# A nanobody against an archaeal SprT-like protein, variant by variant

The starting design is a nanobody (VHH) modelled against the SprT-like domain-containing protein of a Candidatus Poseidoniales archaeon.

Target: MPRPTPAQHEALLRLREHVVSHMNDLGMLGPGNQELLFNTPLGVLRKNATQRHGVTRWKRHQEGLELLTVDLHPRLLTEEWTDYGTFVMFHEFIHALGWRAHDAEFRSLEARWPNKQAVSQGPLFTNTLRLEQAKWIWYCPSCEGKFPRKRRANGRFQCRGCKVNLLDMPRSSSR

Starting design: QVQLQESGGGLVQPGGSLRLSCAASGTTFSFVAAGWYRQAPGKERELVASIFTSTFTKYAESVEGRFTISRDNVKNTLYLQMNSLKPEDTAMYYCRDHLYESWGQGTQVTVSS

Modelled complex:
Amino acid sequence: MPRPTPAQHEALLRLREHVVSHMNDLGMLGPGNQELLFNTPLGVLRKNATQRHGVTRWKRHQEGLELLTVDLHPRLLTEEWTDYGTFVMFHEFIHALGWRAHDAEFRSLEARWPNKQAVSQGPLFTNTLRLEQAKWIWYCPSCEGKFPRKRRANGRFQCRGCKVNLLDMPRSSSR
Amino acid sequence: QVQLQESGGGLVQPGGSLRLSCAASGTTFSFVAAGWYRQAPGKERELVASIFTSTFTKYAESVEGRFTISRDNVKNTLYLQMNSLKPEDTAMYYCRDHLYESWGQGTQVTVSS
Repeated sequence: MPRPTPAQHEALLRLREHVVSHMNDLGMLGPGNQELLFNTPLGVLRKNATQRHGVTRWKRHQEGLELLTVDLHPRLLTEEWTDYGTFVMFHEFIHALGWRAHDAEFRSLEARWPNKQAVSQGPLFTNTLRLEQAKWIWYCPSCEGKFPRKRRANGRFQCRGCKVNLLDMPRSSSR
Repeated sequence: QVQLQESGGGLVQPGGSLRLSCAASGTTFSFVAAGWYRQAPGKERELVASIFTSTFTKYAESVEGRFTISRDNVKNTLYLQMNSLKPEDTAMYYCRDHLYESWGQGTQVTVSS
């Protein structure tokens, strides 16, 4: 796993302070939980990840599980993604406190996060990552849909909704 | 491996009370994220009560005000205090630890006149 740079580590620490403060205000932290979260190692995902925005990592021992780290996508550690990055860390901290599955009760806990605009940024963040990593965009001239891909379509694929052939556009290098 | 064992079930008349216990062994990690579930014959297992960090609790609507989930960190035990029991509370009751995703064997609660 990659190590965070000093700047990335500092950003992770700032996000943690914000998250722990909010969790405390929500009444989600009991005795010892705040200290557990502050002692949790923080790290970063590989920059080419697209499917996961954060991960809570456990090591399985014979007699139980050990919390190893909470890792965030390094792209979240930029100013433009601070609000969403904070929510991602909040989500991971629920896991770190022992709720592993995304069941209905996990979603109930997750839904207590106050910044609803931040919560809704997940699909936009995924699309941003895909655009930054794709070599090509398959473009639908009918609905103007843009689908980031590593390879050209070369006329072989259609827009699912419009049933027209997708056109190849080179990926912008400005992102 | 975490082992969970429920106790405290039994036969009780409507309006009565029971206290269920769930003991955990094989770990030093306490019941931080845990819950009680129940399953009546022919029905799906449903959430009864959950506790997160001992300060954040949630109850099924059908039991709110009558049941109380709690834990004892010293005894490493999860509890469900059940008051004002009704026949519809009859079910097998299971505890669950959400970190290890473990279930107990269950304890039967039967409420009948």

Numbering is sequential along each chain, with no antibody scheme. All structures and binding effects here are computed and would need confirming by experiment.

The nanobody sits over the target's G98–W99–R100 loop, which its A33, S50, F52, H98 and L99 touch. CDR2 also reaches target M28 and the helix bearing E105, L109 and R112, while CDR3 extends to target W58 and L65. Each variant is built on the current lead and compared with it.

## 1. V32L

Binder V32, in CDR1, only grazes target L97. Would V32L make the complex more or less stable?

Prediction: More stable. Leucine settles against target L97, and binder F56 gains contact with target M28. The longer side chain probably closes a hydrophobic gap. This variant becomes the current lead.

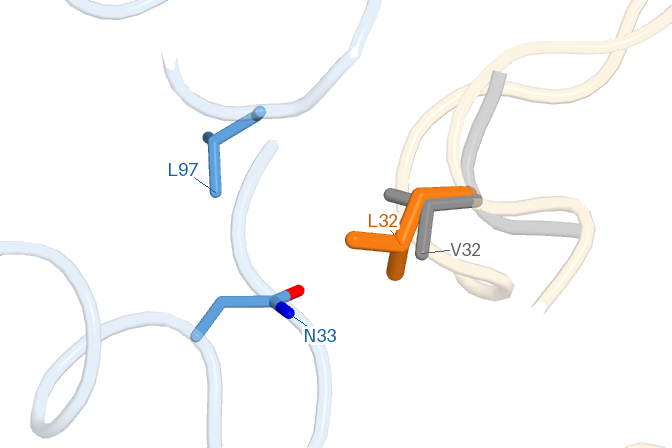
V32L near target N33 and L97, with the old side chain gray, the new one orange and target residues blue. Only one of the repeated predictions is pictured each time, with dashes for its possible hydrogen bonds; the discussion ignores those that don't recur across predictions.

## 2. T28I/Y100E

Binder T28, in CDR1, has no steady contact. Y100, in CDR3, lies against target G64 and L65 and hydrogen-bonds to the L65 backbone. Does T28I/Y100E outperform the current lead?

Prediction: It does. I28 rests on target H61, E63, G64 and L65, while E100 stays beside L65 and forms a salt bridge with target R60. Added burial, charge pairing or both could be responsible. Both mutations are carried forward.

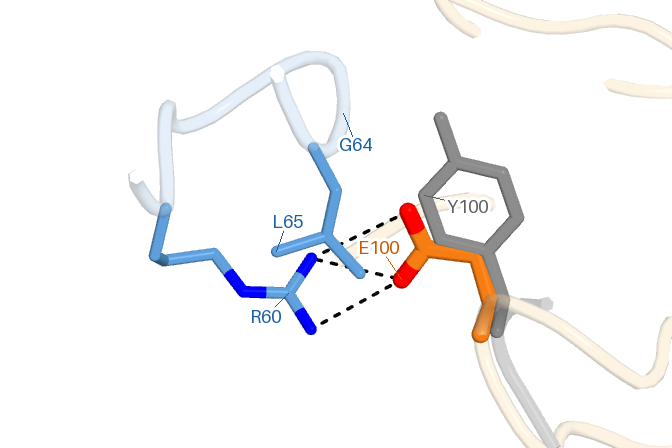
Y100E with target R60, G64 and L65.

## 3. S54E

Binder S54, in CDR2, brushes target G30 and N33. Should we worry that S54E might wreck binding?

Prediction: No, it should enhance it. Glutamate lies along target G30, G32 and N33, with hydrogen bonds to G32's backbone and to N33, and binder T55 picks up target L29. A target helix begins here, and its exposed backbone NH groups plausibly welcome a carboxylate. S54E is kept.

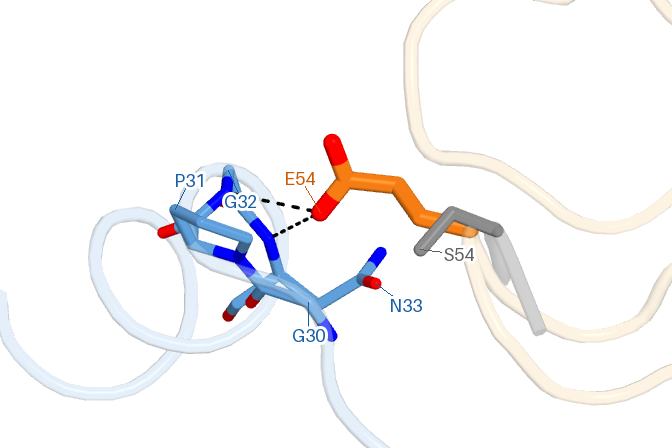
S54E with target G30, P31, G32 and N33.

## 4. L99W/E100Y

Binder L99 nestles among target W58, L65, G98 and R100, its backbone hydrogen-bonding to the last two. E100 pairs with target R60. Does L99W/E100Y give the target a stronger partner?

Prediction: No, a far weaker one, with no reliable docking. The starting design accommodated Y100, so crowding by tryptophan is a reasonable suspicion, although the salt bridge is also given up. The current lead stands.

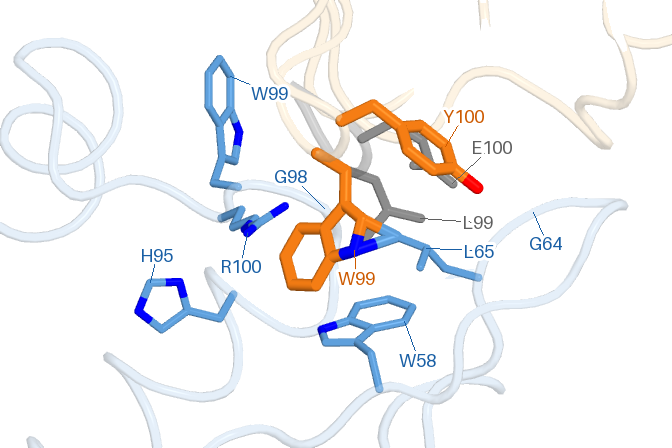
L99W/E100Y with target W58, G64, L65, H95, G98, W99 and R100.

## 5. S50I

Binder S50, in CDR2, touches target W99. Would S50I outcompete the current lead?

Prediction: Plausibly not; they look evenly matched. Isoleucine touches target W99 and E105, and binder F52 and H98 gain hydrogen bonds. However, F52 leaves target I94 and L97, and binder L47 leaves E105. Gains and losses seem to cancel, and S50 stays.

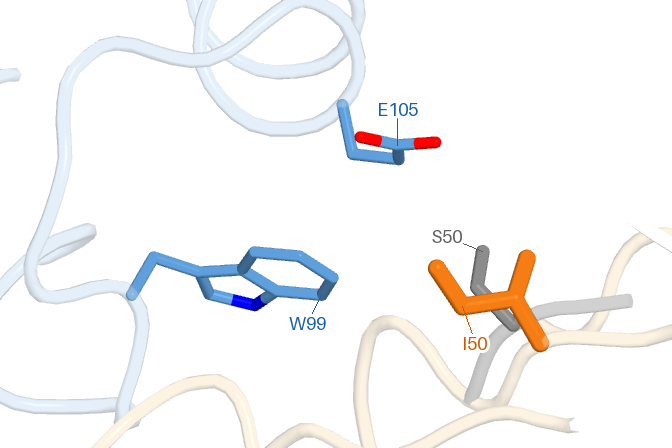
S50I with target W99 and E105.

## 6. T55S/F56R/L99R

Binder T55 hydrogen-bonds to the backbone of target G27 and L29, F56 lies against target M28, L109 and R112, and L99 sits between target W58 and R100. Is binding gained or reduced with T55S/F56R/L99R?

Prediction: Greatly reduced, with no dependable placement. Each new arginine would face a target arginine, so repulsion is plausible, but the mutations cannot be judged separately. None is kept.

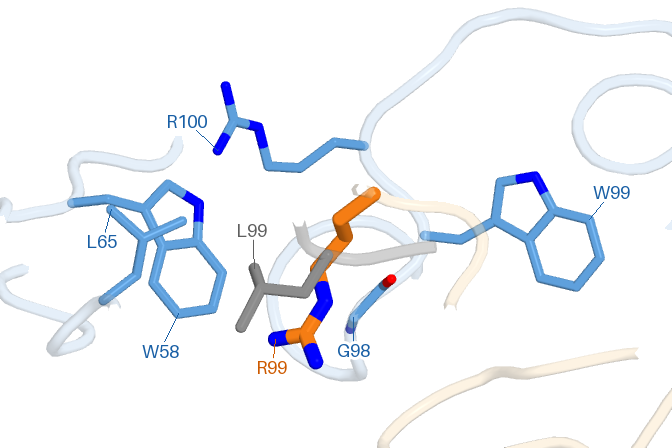
L99R, laid onto the earlier design's pose, with target W58, L65, G98, W99 and R100.

## 7. E100R

Binder E100 touches target L65 and pairs with R60. With E100R, would the complex be more or less stable?

Prediction: Far less stable, and the binder finds no convincing position. The likely reason is that attraction to target R60 turns into repulsion. E100 remains.

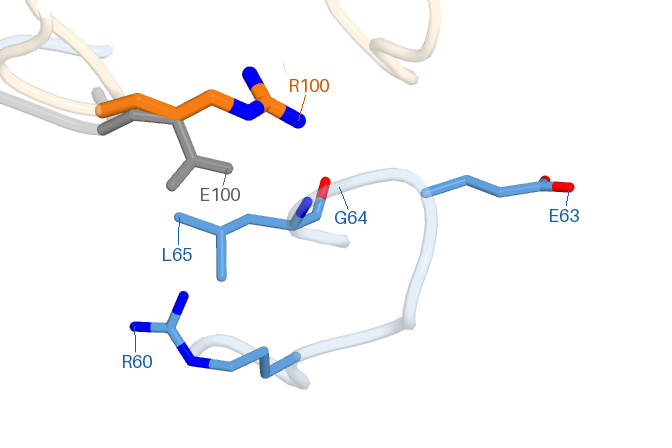
E100R with target R60, E63, G64 and L65.

## 8. F52I/F56L/L99T

Binder F52 contacts target I94, L97 and L109; F56 contacts target M28, L109 and R112; and L99 contacts target W58, L65, G98 and R100. Is it fair to say that F52I/F56L/L99T outperforms the current lead?

Prediction: Yes, it does. I52 touches target W99 and L109, its backbone hydrogen-bonding to W99, and L56 retains M28 and R112. T99 preserves leucine's contacts and adds a hydrogen bond to the G98 backbone. Binder K58 bridges to target E105, though a few contacts elsewhere lapse. Smaller side chains may seat the loops better, but this comparison cannot divide the credit. All three are carried forward.

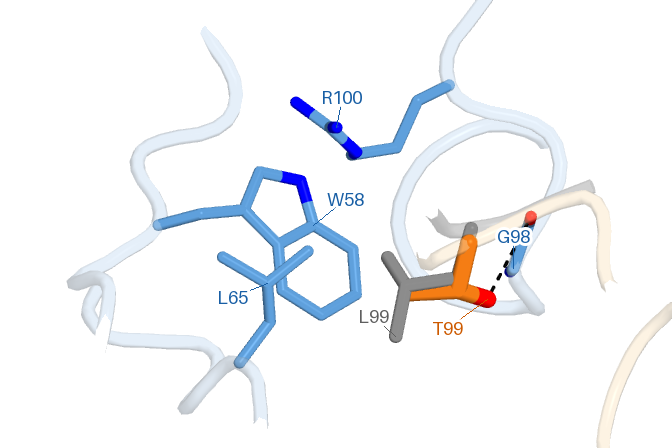
L99T with target W58, L65, G98 and R100.

## 9. F29I/I52K/T55L

Binder F29 skims target E63, I52 rests on target W99 and L109, and T55 hydrogen-bonds to the backbone of target G27 and M28. Is F29I/I52K/T55L cause for concern?

Prediction: Yes, binding worsens sharply, and no credible complex emerges. Lysine would bring charge into a hydrophobic patch, and leucine lacks threonine's hydroxyl; either might explain it. The variant is dropped.

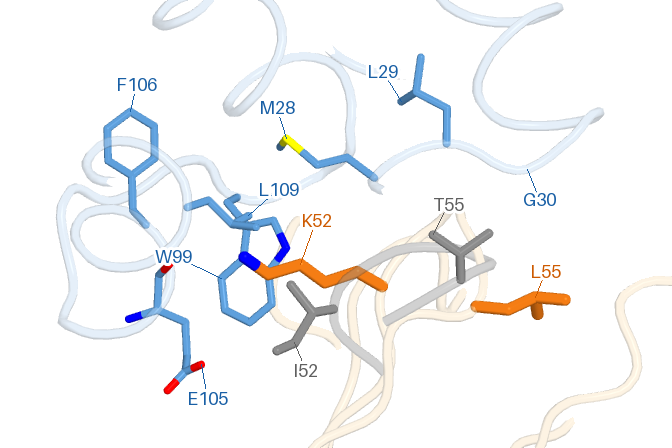
T55L and I52K, laid onto the earlier design's pose, with target M28, L29, G30, W99, E105, F106 and L109.

## 10. A33P

Binder A33, in CDR1, sits against target G98 and W99. Does A33P offer the target a stronger partner?

Prediction: No, a roughly equivalent one. Proline keeps those contacts, so it appears compact enough. Binder I28 gains target L65, while binder L32 loses its contact with target G98 and T99 loses its backbone-to-backbone bond there. A33 stays.

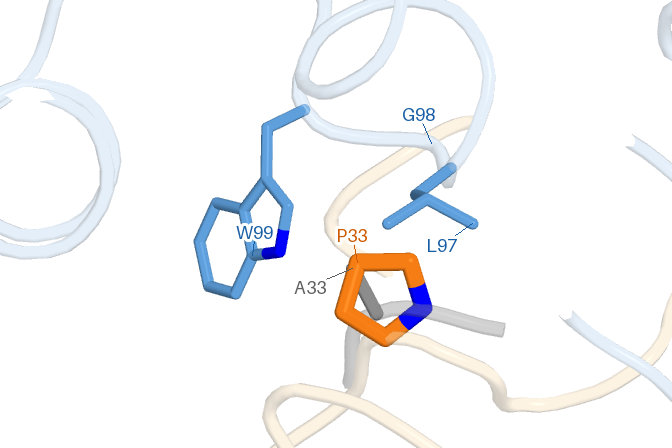
A33P with target L97, G98 and W99.

## 11. T55Y

Binder T55 touches target L29 and hydrogen-bonds to the G27 and M28 backbone. Would T55Y outcompete the current lead?

Prediction: No, it would plausibly lose by a wide margin. Tyrosine spreads over target L29, G30 and P31, and binder E101 gains contacts, but position 55's hydrogen bonds disappear. Extra surface apparently cannot replace a short, well-placed hydroxyl. T55 is retained.

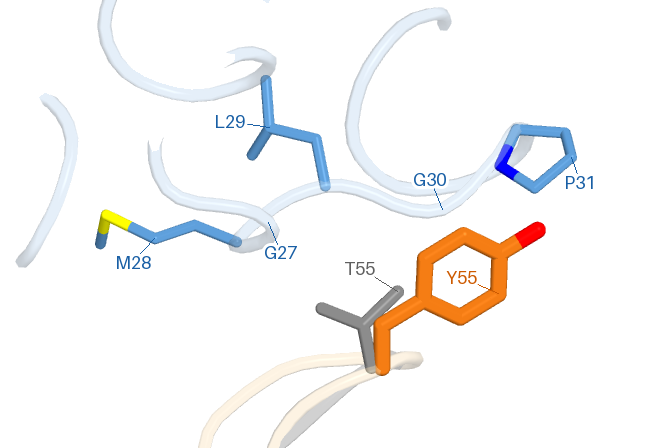
T55Y with target G27, M28, L29, G30 and P31.

## 12. T27V/L56I

Binder T27, in CDR1, hardly reaches target E63, while L56 lies against target M28 and R112. Is binding gained or reduced with T27V/L56I?

Prediction: Reduced. Both positions keep their partners, with small gains and losses nearby, including binder T53 trading its packing against target M28 for L109. The contacts do not clearly explain the decline. Neither mutation is adopted.

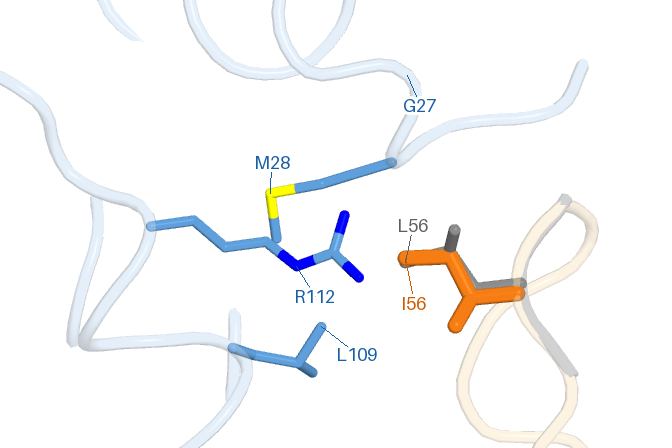
L56I with target G27, M28, L109 and R112.

## 13. L56F

Binder L56 again starts against target M28 and R112. Would restoring phenylalanine with L56F make the complex more or less stable?

Prediction: Less stable. The ring contacts target L109 in place of M28 and R112. Leucine's shape seems to suit this spot better in the current lead, suggesting that F56L contributed to the gain in variant 8. L56 stays.

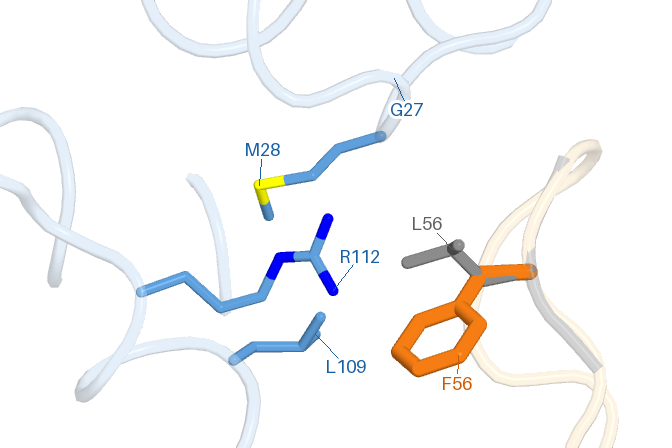
L56F with target G27, M28, L109 and R112.

## 14. I28P/L56D

Binder I28 covers target H61, E63 and G64, and L56 meets target M28 and R112. Does I28P/L56D outperform the current lead?

Prediction: No, it falls far short. D56 forms a salt bridge with target R112 but leaves M28, and P28 only skims E63 and G64. Binder L32 loses target L97 and G98, and I52 loses its hydrogen bond to target W99. The new charge pair apparently cannot offset such widespread loosening. Both mutations are discarded.

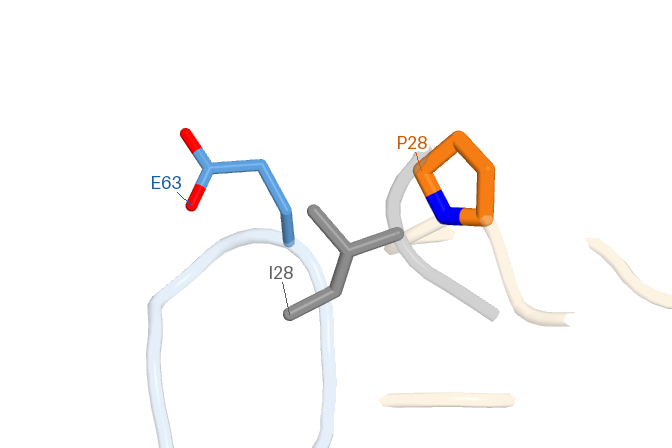
I28P near target E63, with the old binder laid onto the new pose.

## 15. A33L/E100W

Binder A33 rests on target G98 and W99, while E100 pairs with target R60 and hydrogen-bonds to the L65 backbone. Might A33L/E100W wreck binding?

Prediction: Yes, binding is much worse, with no trustworthy arrangement of the two proteins. Leucine may crowd the target loop, and tryptophan cannot make the salt bridge, though their effects are not separated. The current lead is unchanged.

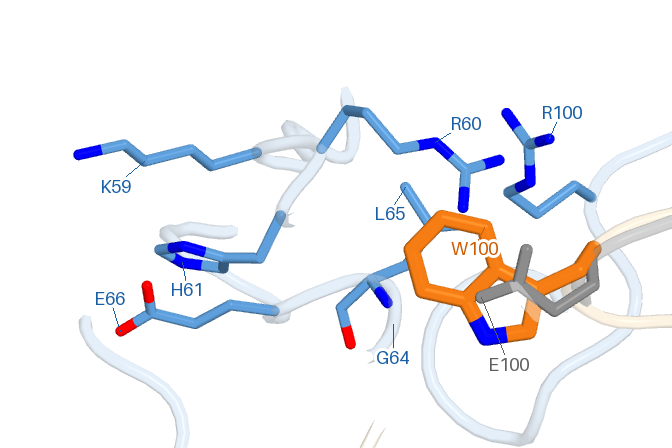
E100W, laid onto the earlier design's pose, with target K59, R60, H61, G64, L65, E66 and R100.

## 16. L32D/I51A

Binder L32 leans on target L97 and G98, while I51, in CDR2, has only glancing contact with target W99. Does L32D/I51A give the target a stronger partner?

Prediction: No, a much weaker one, whose placement is uncertain. Aspartate would put charge against a hydrophobic side chain, and alanine might deprive CDR2 of internal support. Neither is kept.

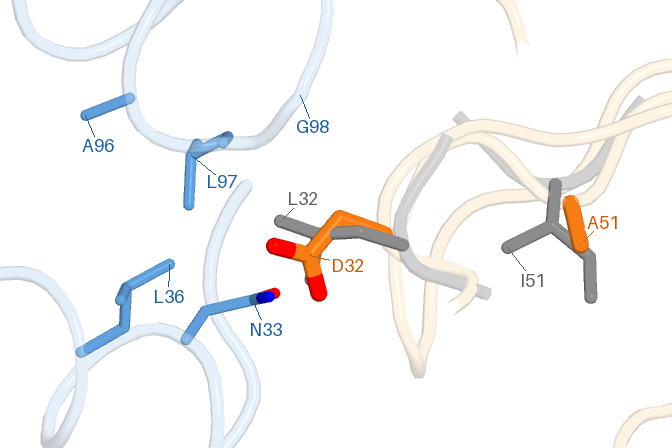
L32D/I51A, laid onto the earlier design's pose, with target N33, L36, A96, L97 and G98.

## The final design

The best design is variant 8, which carries T28I/V32L/F52I/S54E/F56L/L99T/Y100E. It is predicted to bind far better than the starting design, and its interface is modelled with confidence.

Final design: QVQLQESGGGLVQPGGSLRLSCAASGTIFSFLAAGWYRQAPGKERELVASIITETLTKYAESVEGRFTISRDNVKNTLYLQMNSLKPEDTAMYYCRDHTEESWGQGTQVTVSS

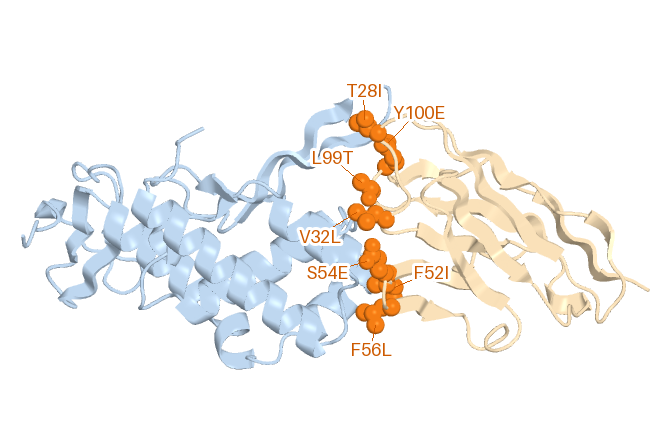
The whole final complex, with the target pale blue, the binder pale orange and side chains that differ from the start as orange spheres.

## What this target wants

The predictions favor medium-sized aliphatic side chains at binder L32, against target L97, and binder L56, against target M28 and R112. Binder I28, over target H61–G64, and I52, against target W99 and L109, fit this pattern, though neither was tested alone. Compact residues at binder positions 33 and 99 accompany a close fit to the target's G98 loop.

They also favor precisely placed polar groups: binder E54 at the start of the target helix, T55 against the G27–M28 backbone, and E100 opposite target R60. Binder K58 and E101 add modelled salt bridges to target E105 and R100.

The clearest things to avoid are arginine at binder position 100 and aromatic rings at 55 or, in the final design, 56. Combined mutations also argue, less directly, against bulk at 33 or 99 and against charge at 32, 52 or 56.